Substitutions in a minibinder designed against NapD

The target is the chaperone NapD from Endozoicomonas.

Target sequence: MTQAAEICAISGVVVRALPEQLTDVTRQLEALPGVEVHACDPQGKLVVTVEELPGEKLMVDRLTEINAVAGVLSAALIYAHQE

Starting binder sequence: SARDLVEFIDSVARNLGNPLGVDVERLRRAVREHPEISPRDLLRFLMTLFALGSLSGEPARIRRAVEAEARRYREAIPSLAPLADIFLEALRRQ

Backbone model:
Amino acid sequence: MTQAAEICAISGVVVRALPEQLTDVTRQLEALPGVEVHACDPQGKLVVTVEELPGEKLMVDRLTEINAVAGVLSAALIYAHQE
Amino acid sequence: SARDLVEFIDSVARNLGNPLGVDVERLRRAVREHPEISPRDLLRFLMTLFALGSLSGEPARIRRAVEAEARRYREAIPSLAPLADIFLEALRRQ
């Protein structure tokens, strides 16, 4: 019996960024482990998922890092799922 | 659990809106009827499709983008086909 259940956490996040920095914000977010940008619009709205990977930052720390990216005005958590 | 995933459908629709008029009740039923759907796959799918539908722009271009993405998910992740079909059906009624 396999007992090593991997704990997975994934969150849906709406990031708002300065429109003129959208490309740079997208690139920086996509470089973060477990972070994927699914859509964005010219007004600076980005729809992002954040997955907590083994050996990487905790969800709250990753969200803090996203908020600290230059050009990010806010990052709002809309749903979190943990297995 | 299916309950958690149903709550996610409701949360996504509330936060991103539902301008495409996708049948949310059908999405709830599909999640309950298909326990094989991975939570990660479902979250990515719903975030992507609802987000595309919420973008500013020409309605026809947005609908084409949602259609293309729904078909891509349908092909790439067969467990999502019932949900992808719900989106595709909503677009055909336009």
């Amino acid at each position: 019996m396999t007992q090593a259940a991997e704990i997975c956490a994934i969150s849906g996040v709406v990031v708002r960024a300065l429109p003129e920095q959208l490309t740079d914000v997208t690139r920086q977010l996509e470089a973060l482990p477990g972070v994927e940008v699914h859509a964005c619009d010219p007004q600076g709205k980005l729809v992002v998922t954040v997955e907590e990977l083994p050996g990487e930052k905790l969800m709250v720390d990753r969200l803090t890092e996203i908020n600290a990216v230059a050009g990010v005005l806010s990052a709002a958590l809309i749903y979190a799922h943990q297995e | 659990s299916a309950r958690d995933l149903v709550e996610f459908i409701d949360s996504v629709a509330r936060n991103l809106g539902n301008p495409l008029g996708v049948d949310v009740e059908r999405l709830r039923r599909a999640v309950r009827e298909h326990p094989e759907i991975s939570p990660r796959d479902l979250l990515r799918f719903l975030m992507t499709l609802f987000a595309l539908g919420s973008l500013s722009g020409e309605p026809a271009r947005i609908r084409r983008a949602v259609e293309a993405e729904a078909r891509r998910y349908r092909e790439a992740i067969p467990s999502l086909a019932p949900l992808a079909d719900i989106f595709l059906e909503a677009l055909r009624r336009q």

All structures and effects on binding come from a structure prediction model and are presumably reasonable estimates, but none is measured.

(1) Substitution of binder Met47 to Arg, in helix 3, is predicted to impair binding relative to the starting design. The methionine lies against target Gly12, Thr49 and Ile78, whereas the arginine mutant cannot be placed reliably. A charged group probably suits this uncharged patch of strand poorly. The starting design remains the reference, the best design so far, on which each mutant is built and against which it is judged.

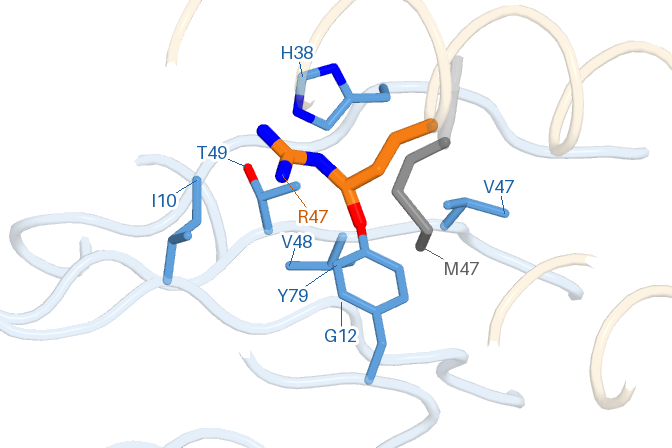
Met47 to Arg near target Gly12, Val47 and Thr49, with the old side chain gray, the new one orange and target residues blue. The close-ups each come from a single predicted structure, whose polar contacts are dashed; a bond that most other predictions lack is treated as absent in the text.

(2) Phe8 to Met, in helix 1, is predicted to improve binding greatly. Both side chains rest on target Tyr79, so the gain involves no new partner. Flexible methionine may fit against the tyrosine more closely than a rigid phenyl ring can. This mutant becomes the reference.

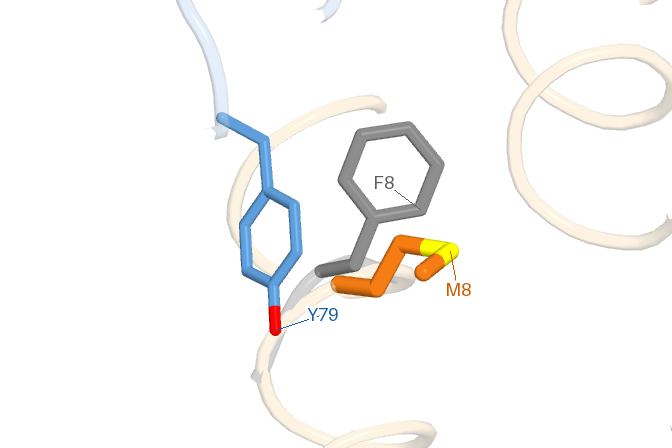
Phe8 to Met beside target Tyr79.

(3) Arg3 to Glu, in helix 1, leaves predicted binding essentially unchanged. Neither residue makes lasting contact with the target, which probably explains why reversing the charge matters so little. The reference keeps Arg3.

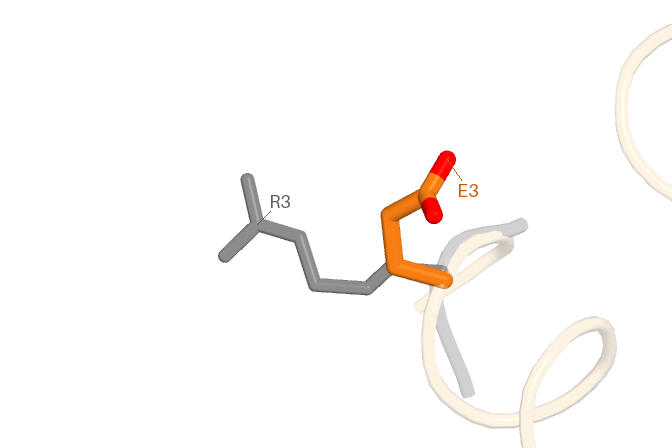
Arg3 to Glu, with no target residue close enough to be drawn.

(4) For Met47 to Val, the predicted effect is neutral. In the current reference, methionine meets target Gly12, Val47 and Ile78; the valine keeps target Val47 and exchanges the others for His38 and Thr49. Together with mutant 1, this suggests that the site accepts different nonpolar shapes more readily than a positive charge. Met47 is retained.

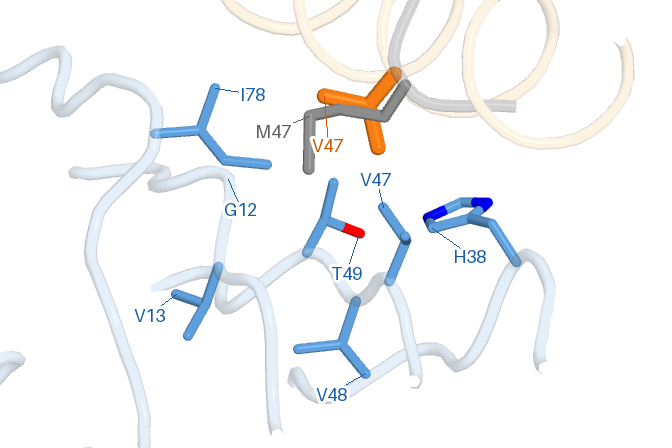
Met47 to Val among target Gly12, His38, Val47, Thr49 and Ile78.

(5) Leu43 to Val, in helix 3, has a negative predicted effect. Leucine spans target Ile10, Ser11 and Tyr79, while valine reaches only Ile10. The shorter side chain appears unable to cover this stretch of the target's strands, and Leu43 stays.

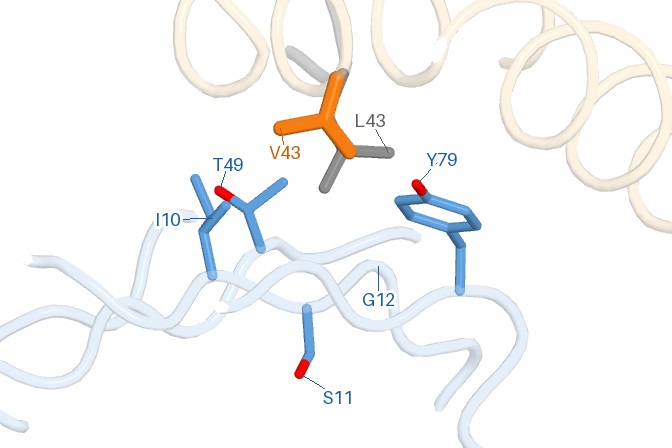
Leu43 to Val facing target Ile10, Ser11 and Tyr79.

(6) Asp4 to Arg together with Met8 to Leu, both in helix 1, is predicted to impair binding. Binder residue 4 keeps its backbone hydrogen bond to target Tyr79, residue 8 still lies on that tyrosine, and binder Leu43 gains contact with target Thr49. These contacts do not explain the decline, which could stem from either the charge reversal or the branched leucine. Neither substitution is kept.

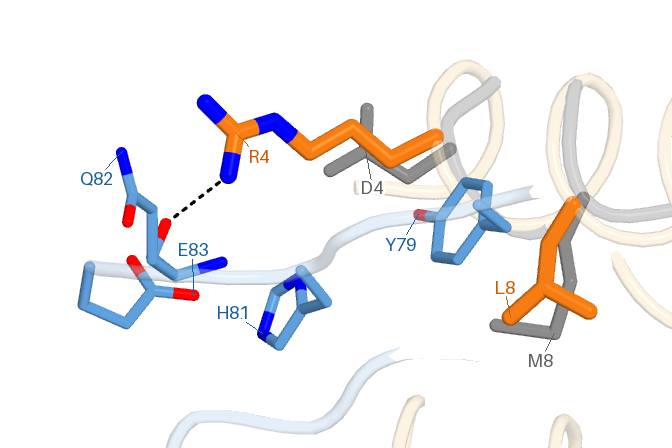
Asp4 to Arg and Met8 to Leu near target Tyr79, His81 and Glu83.

(7) The predicted effect of Leu16 to Tyr, in helix 1, is strongly negative. Leucine sits against the nonpolar side chains of target Val47 and Ile78, but with tyrosine no dependable bound arrangement emerges. The larger ring and its hydroxyl may be hard to accommodate there. The reference is unchanged.

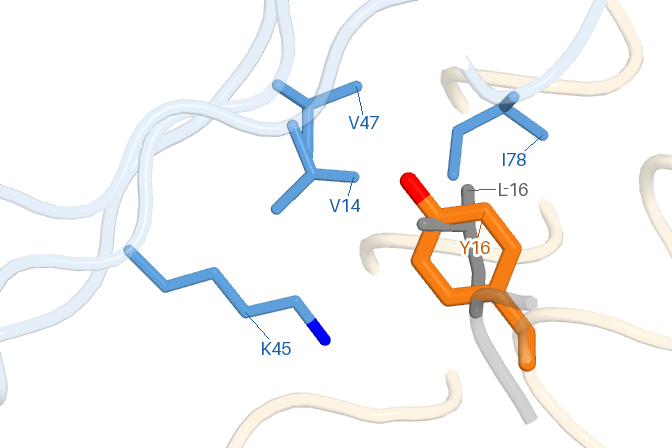
Leu16 to Tyr with target Val14, Lys45, Val47 and Ile78.

(8) Combining Pro39 to Thr and Leu43 to Tyr, in helix 3, is predicted to impair binding severely. Proline rests against target His81, whereas threonine only grazes His81 and Glu83. The tyrosine keeps leucine's partners, adds target Thr49 and hydrogen-bonds to the backbone of target Gly12. Elsewhere, binder Asn15 and Ser54 gain hydrogen bonds, but binder Asp4 and Ser11 lose theirs to target Tyr79 and Ile78. The bulky ring may shift the binder, although the two substitutions cannot be separated. Both are discarded.

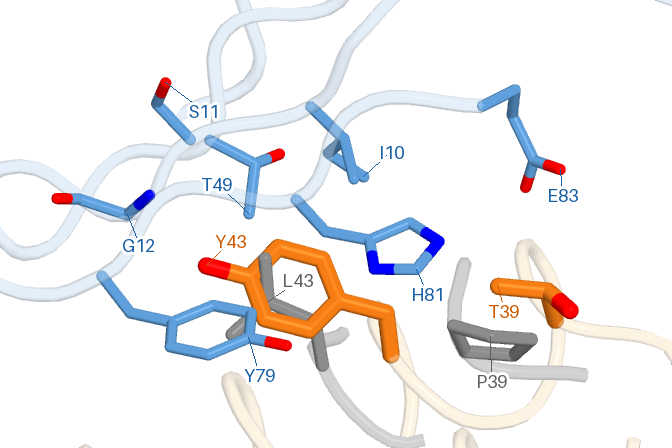
Pro39 to Thr and Leu43 to Tyr near target Ile10, Gly12, Tyr79 and His81.

(9) Met47 to Phe, paired with Ser56 to Tyr in the loop after helix 3, has a large negative predicted effect. Phenylalanine retains methionine's contacts and adds target Val13. Serine only brushes target Gln43, while tyrosine lies against it and forms a backbone hydrogen bond to target Asp41. The added contacts leave the loss unexplained, and neither substitution can be blamed alone. The reference stands.

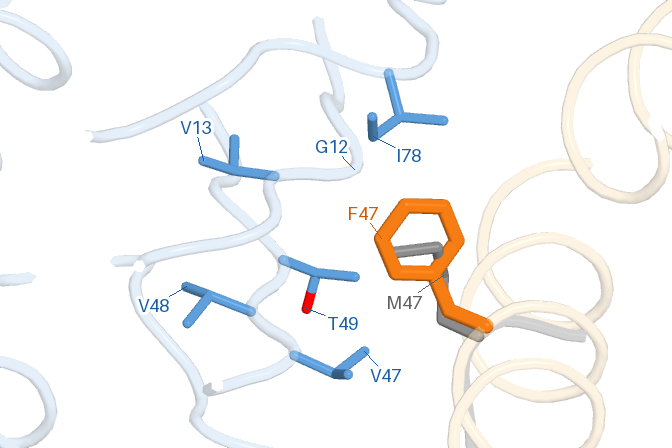
Met47 to Phe among target Gly12, Val13, Val47 and Ile78.

(10) Leu55 to Glu, in the same loop, is predicted to improve binding. Leucine lies against target Asp41, whereas glutamate makes only glancing contact with target Ala39 and Cys40. Binder Arg40 and Leu43 also lose packing against target Glu51 and Tyr79, respectively, so the contacts offer no clear reason for the gain. A polar residue may simply suit this edge of the interface better. Glu55 is carried forward.

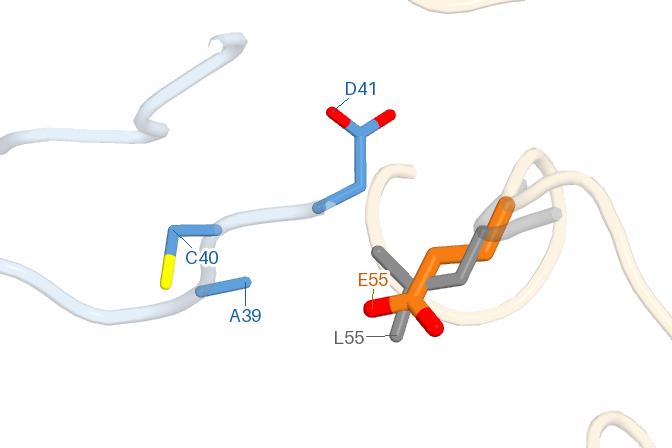
Leu55 to Glu beside target Ala39, Cys40 and Asp41.

(11) With Phe50 to Ala, in helix 3, the predicted effect is negative. Neither side chain touches the target consistently, so the cause is probably indirect. The ring may support the binder's own fold and thereby position the neighboring interface residues. Phe50 is retained.

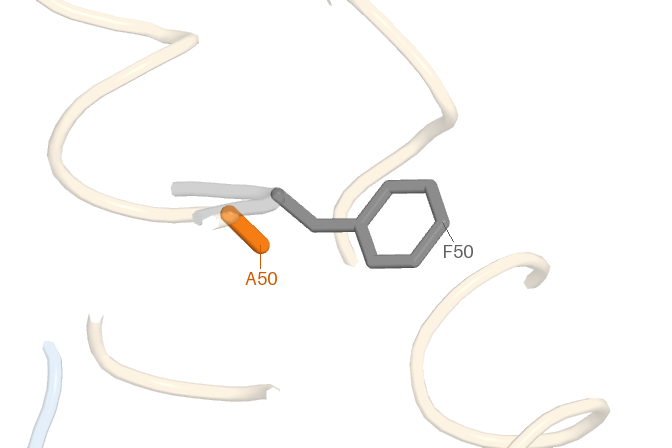
Phe50 to Ala, with no target residue near enough to show.

(12) Met8 to Val is predicted to impair binding. Valine still meets target Tyr79, and binder Leu43 regains contact with that residue. However, binder Ser11 loses its hydrogen bond to the backbone of target Ile78, and binder Arg44 its salt bridge to target Glu51. Alongside mutants 2 and 6, this suggests that a long, unbranched side chain seats helix 1 better than a branched or aromatic one. Met8 stays.

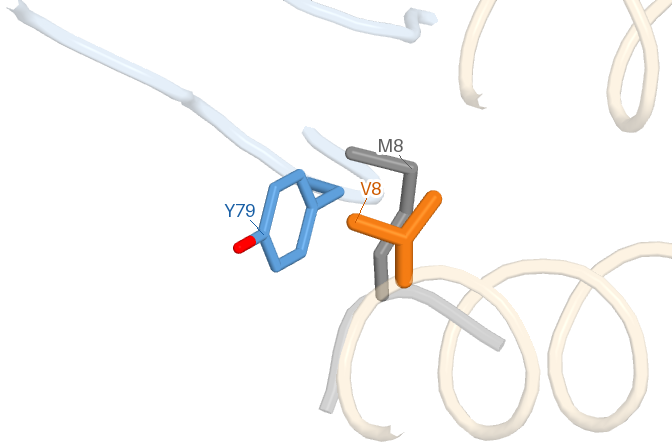
Met8 to Val next to target Tyr79.

(13) Arg44 to Lys, in helix 3, has a positive predicted effect. Both residues lie along target Ile10 and His38 and form salt bridges with target Glu36 and Glu51. The unchanged partners do not explain the gain, though lysine's compact charged tip may fit between the two carboxylates more easily. Lys44 enters the reference.

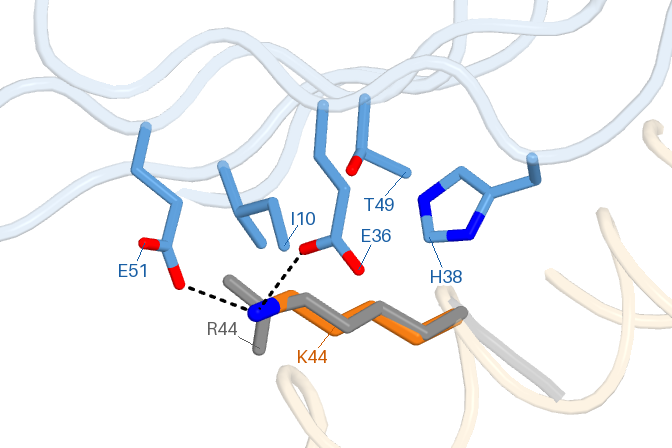
Arg44 to Lys with target Ile10, Glu36, His38 and Glu51.

(14) Pro39 to Arg is predicted to impair binding. Arginine keeps proline's contact with target His81, adds a hydrogen bond to it, reaches target Ile10 and forms a salt bridge with target Glu83. Binder Leu16 and Leu43 also gain contacts, but binder Asp4 loses its backbone hydrogen bond to target Tyr79, and binder Lys44 leaves target Ile10. These losses, or the removal of a rigid proline early in helix 3, may outweigh the additions. Pro39 is kept.

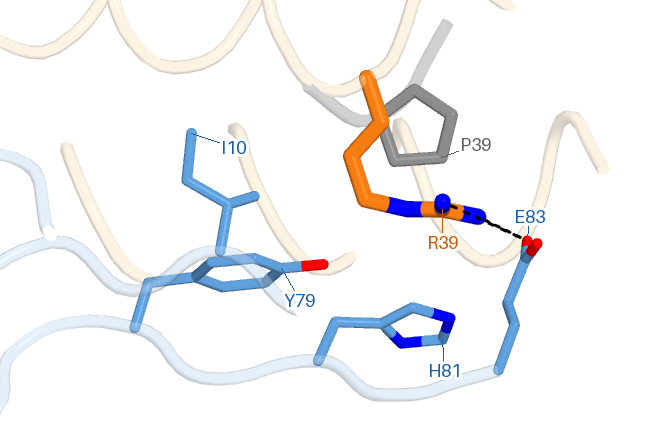
Pro39 to Arg near target Ile10, Tyr79, His81 and Glu83.

(15) Leu16 to Val makes no appreciable difference to predicted binding. In this reference, leucine only skims target Val14. Valine contacts target Val47 and makes a backbone hydrogen bond to target Lys45, while binder Met47 gains target Thr49. The position seems to tolerate a smaller aliphatic residue far better than tyrosine. Leu16 remains.

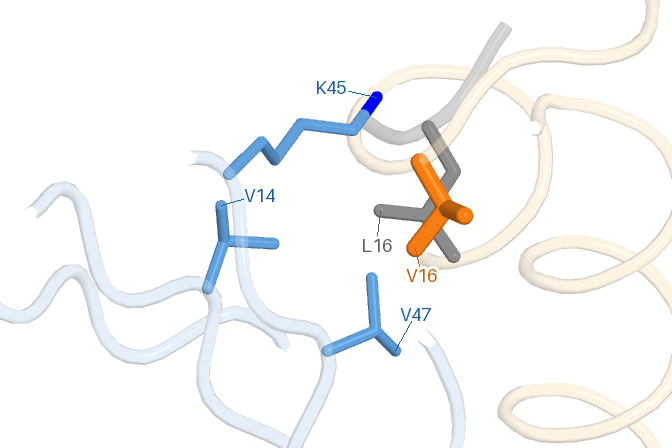
Leu16 to Val beside target Val14, Lys45 and Val47.

(16) Ala51 to Gly with Leu52 to Lys, both in helix 3, is predicted to improve binding. Alanine rests on target Val47, which glycine scarcely reaches, and residue 52 stays at the fringe near target Ala39. Binder Leu16, Leu43 and Met47 gain contacts with target Ile78, Thr49 and His38, respectively, while binder Arg40 and Met47 lose target Ile10 and Val13. Removing the methyl group may let the helix settle differently, and lysine may suit the periphery, but neither is tested alone. Both join the reference.

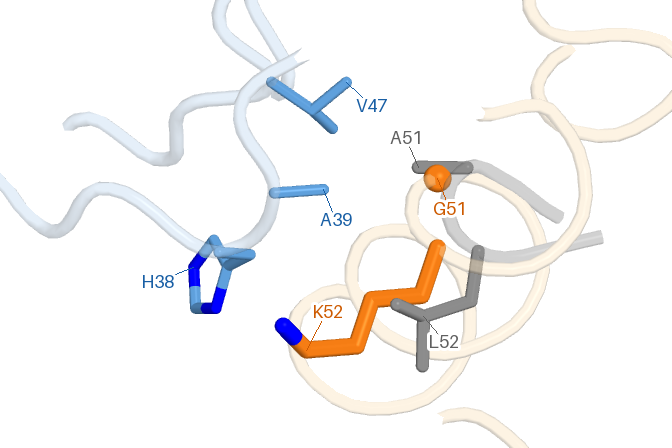
Ala51 to Gly and Leu52 to Lys near target His38, Ala39 and Val47.

(17) For Leu43 to Ile, the predicted effect is neutral. Isoleucine loses target Thr49 but keeps target Ile10, Ser11 and Tyr79. Unlike valine, it appears large enough to stand in for leucine. The reference retains Leu43.

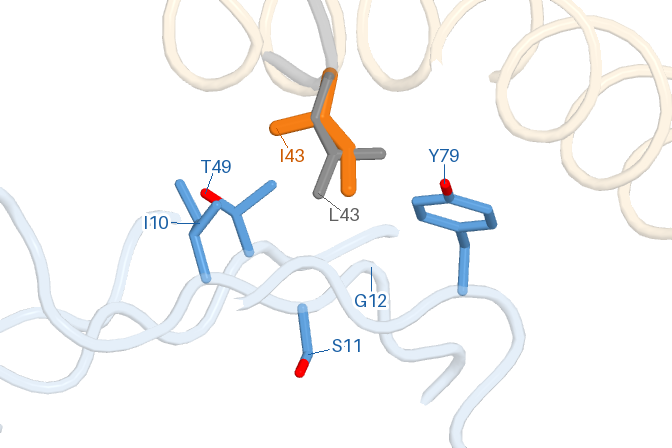
Leu43 to Ile facing target Ile10, Ser11, Thr49 and Tyr79.

The best design overall is mutant 16, which carries Phe8 to Met, Arg44 to Lys, Ala51 to Gly, Leu52 to Lys and Leu55 to Glu. It is predicted to bind far better than the starting design, and its interface is modelled with confidence.

Final binder sequence: SARDLVEMIDSVARNLGNPLGVDVERLRRAVREHPEISPRDLLKFLMTLFGKGSESGEPARIRRAVEAEARRYREAIPSLAPLADIFLEALRRQ

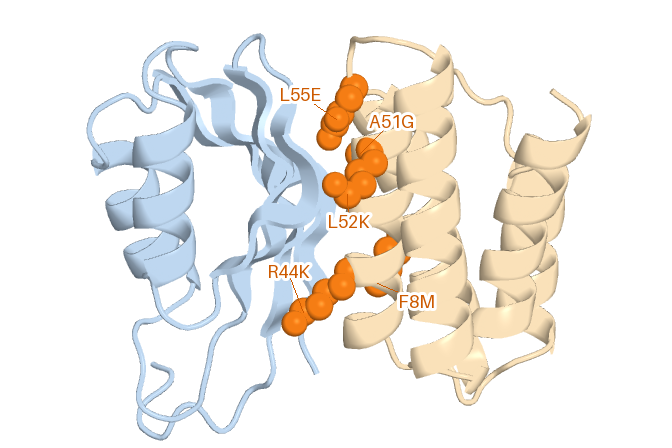
The final complex, with the target pale blue, the binder pale orange and side chains that differ from the start as orange spheres.

Against NapD, the predictions favor medium-sized nonpolar side chains laid across the target's strands. Binder Met8 covers target Tyr79, Leu16 meets target Val47 and Ile78, and Leu43 and Met47 span the surface around target Ile10, Gly12 and Thr49. Valine is tolerated at binder positions 16 and 47, and isoleucine at 43.

Around this core, they favor positive residues facing target Glu36 and Glu51, with binder Arg40 in place and lysine preferred at 44. Binder Asp4, Ser11, Thr48, Glu55 and Ser56 supply hydrogen bonds in the final model, and Gly51 and Lys52 are favored as a pair.

The predictions disfavor arginine at binder positions 39 or 47, tyrosine at 16, phenylalanine or valine at 8, valine at 43 and alanine in place of Phe50. Aromatic residues at 43 and 47 are also suspect, although each appears only in a double mutant. Additional contacts alone are a poor guide to better predicted binding.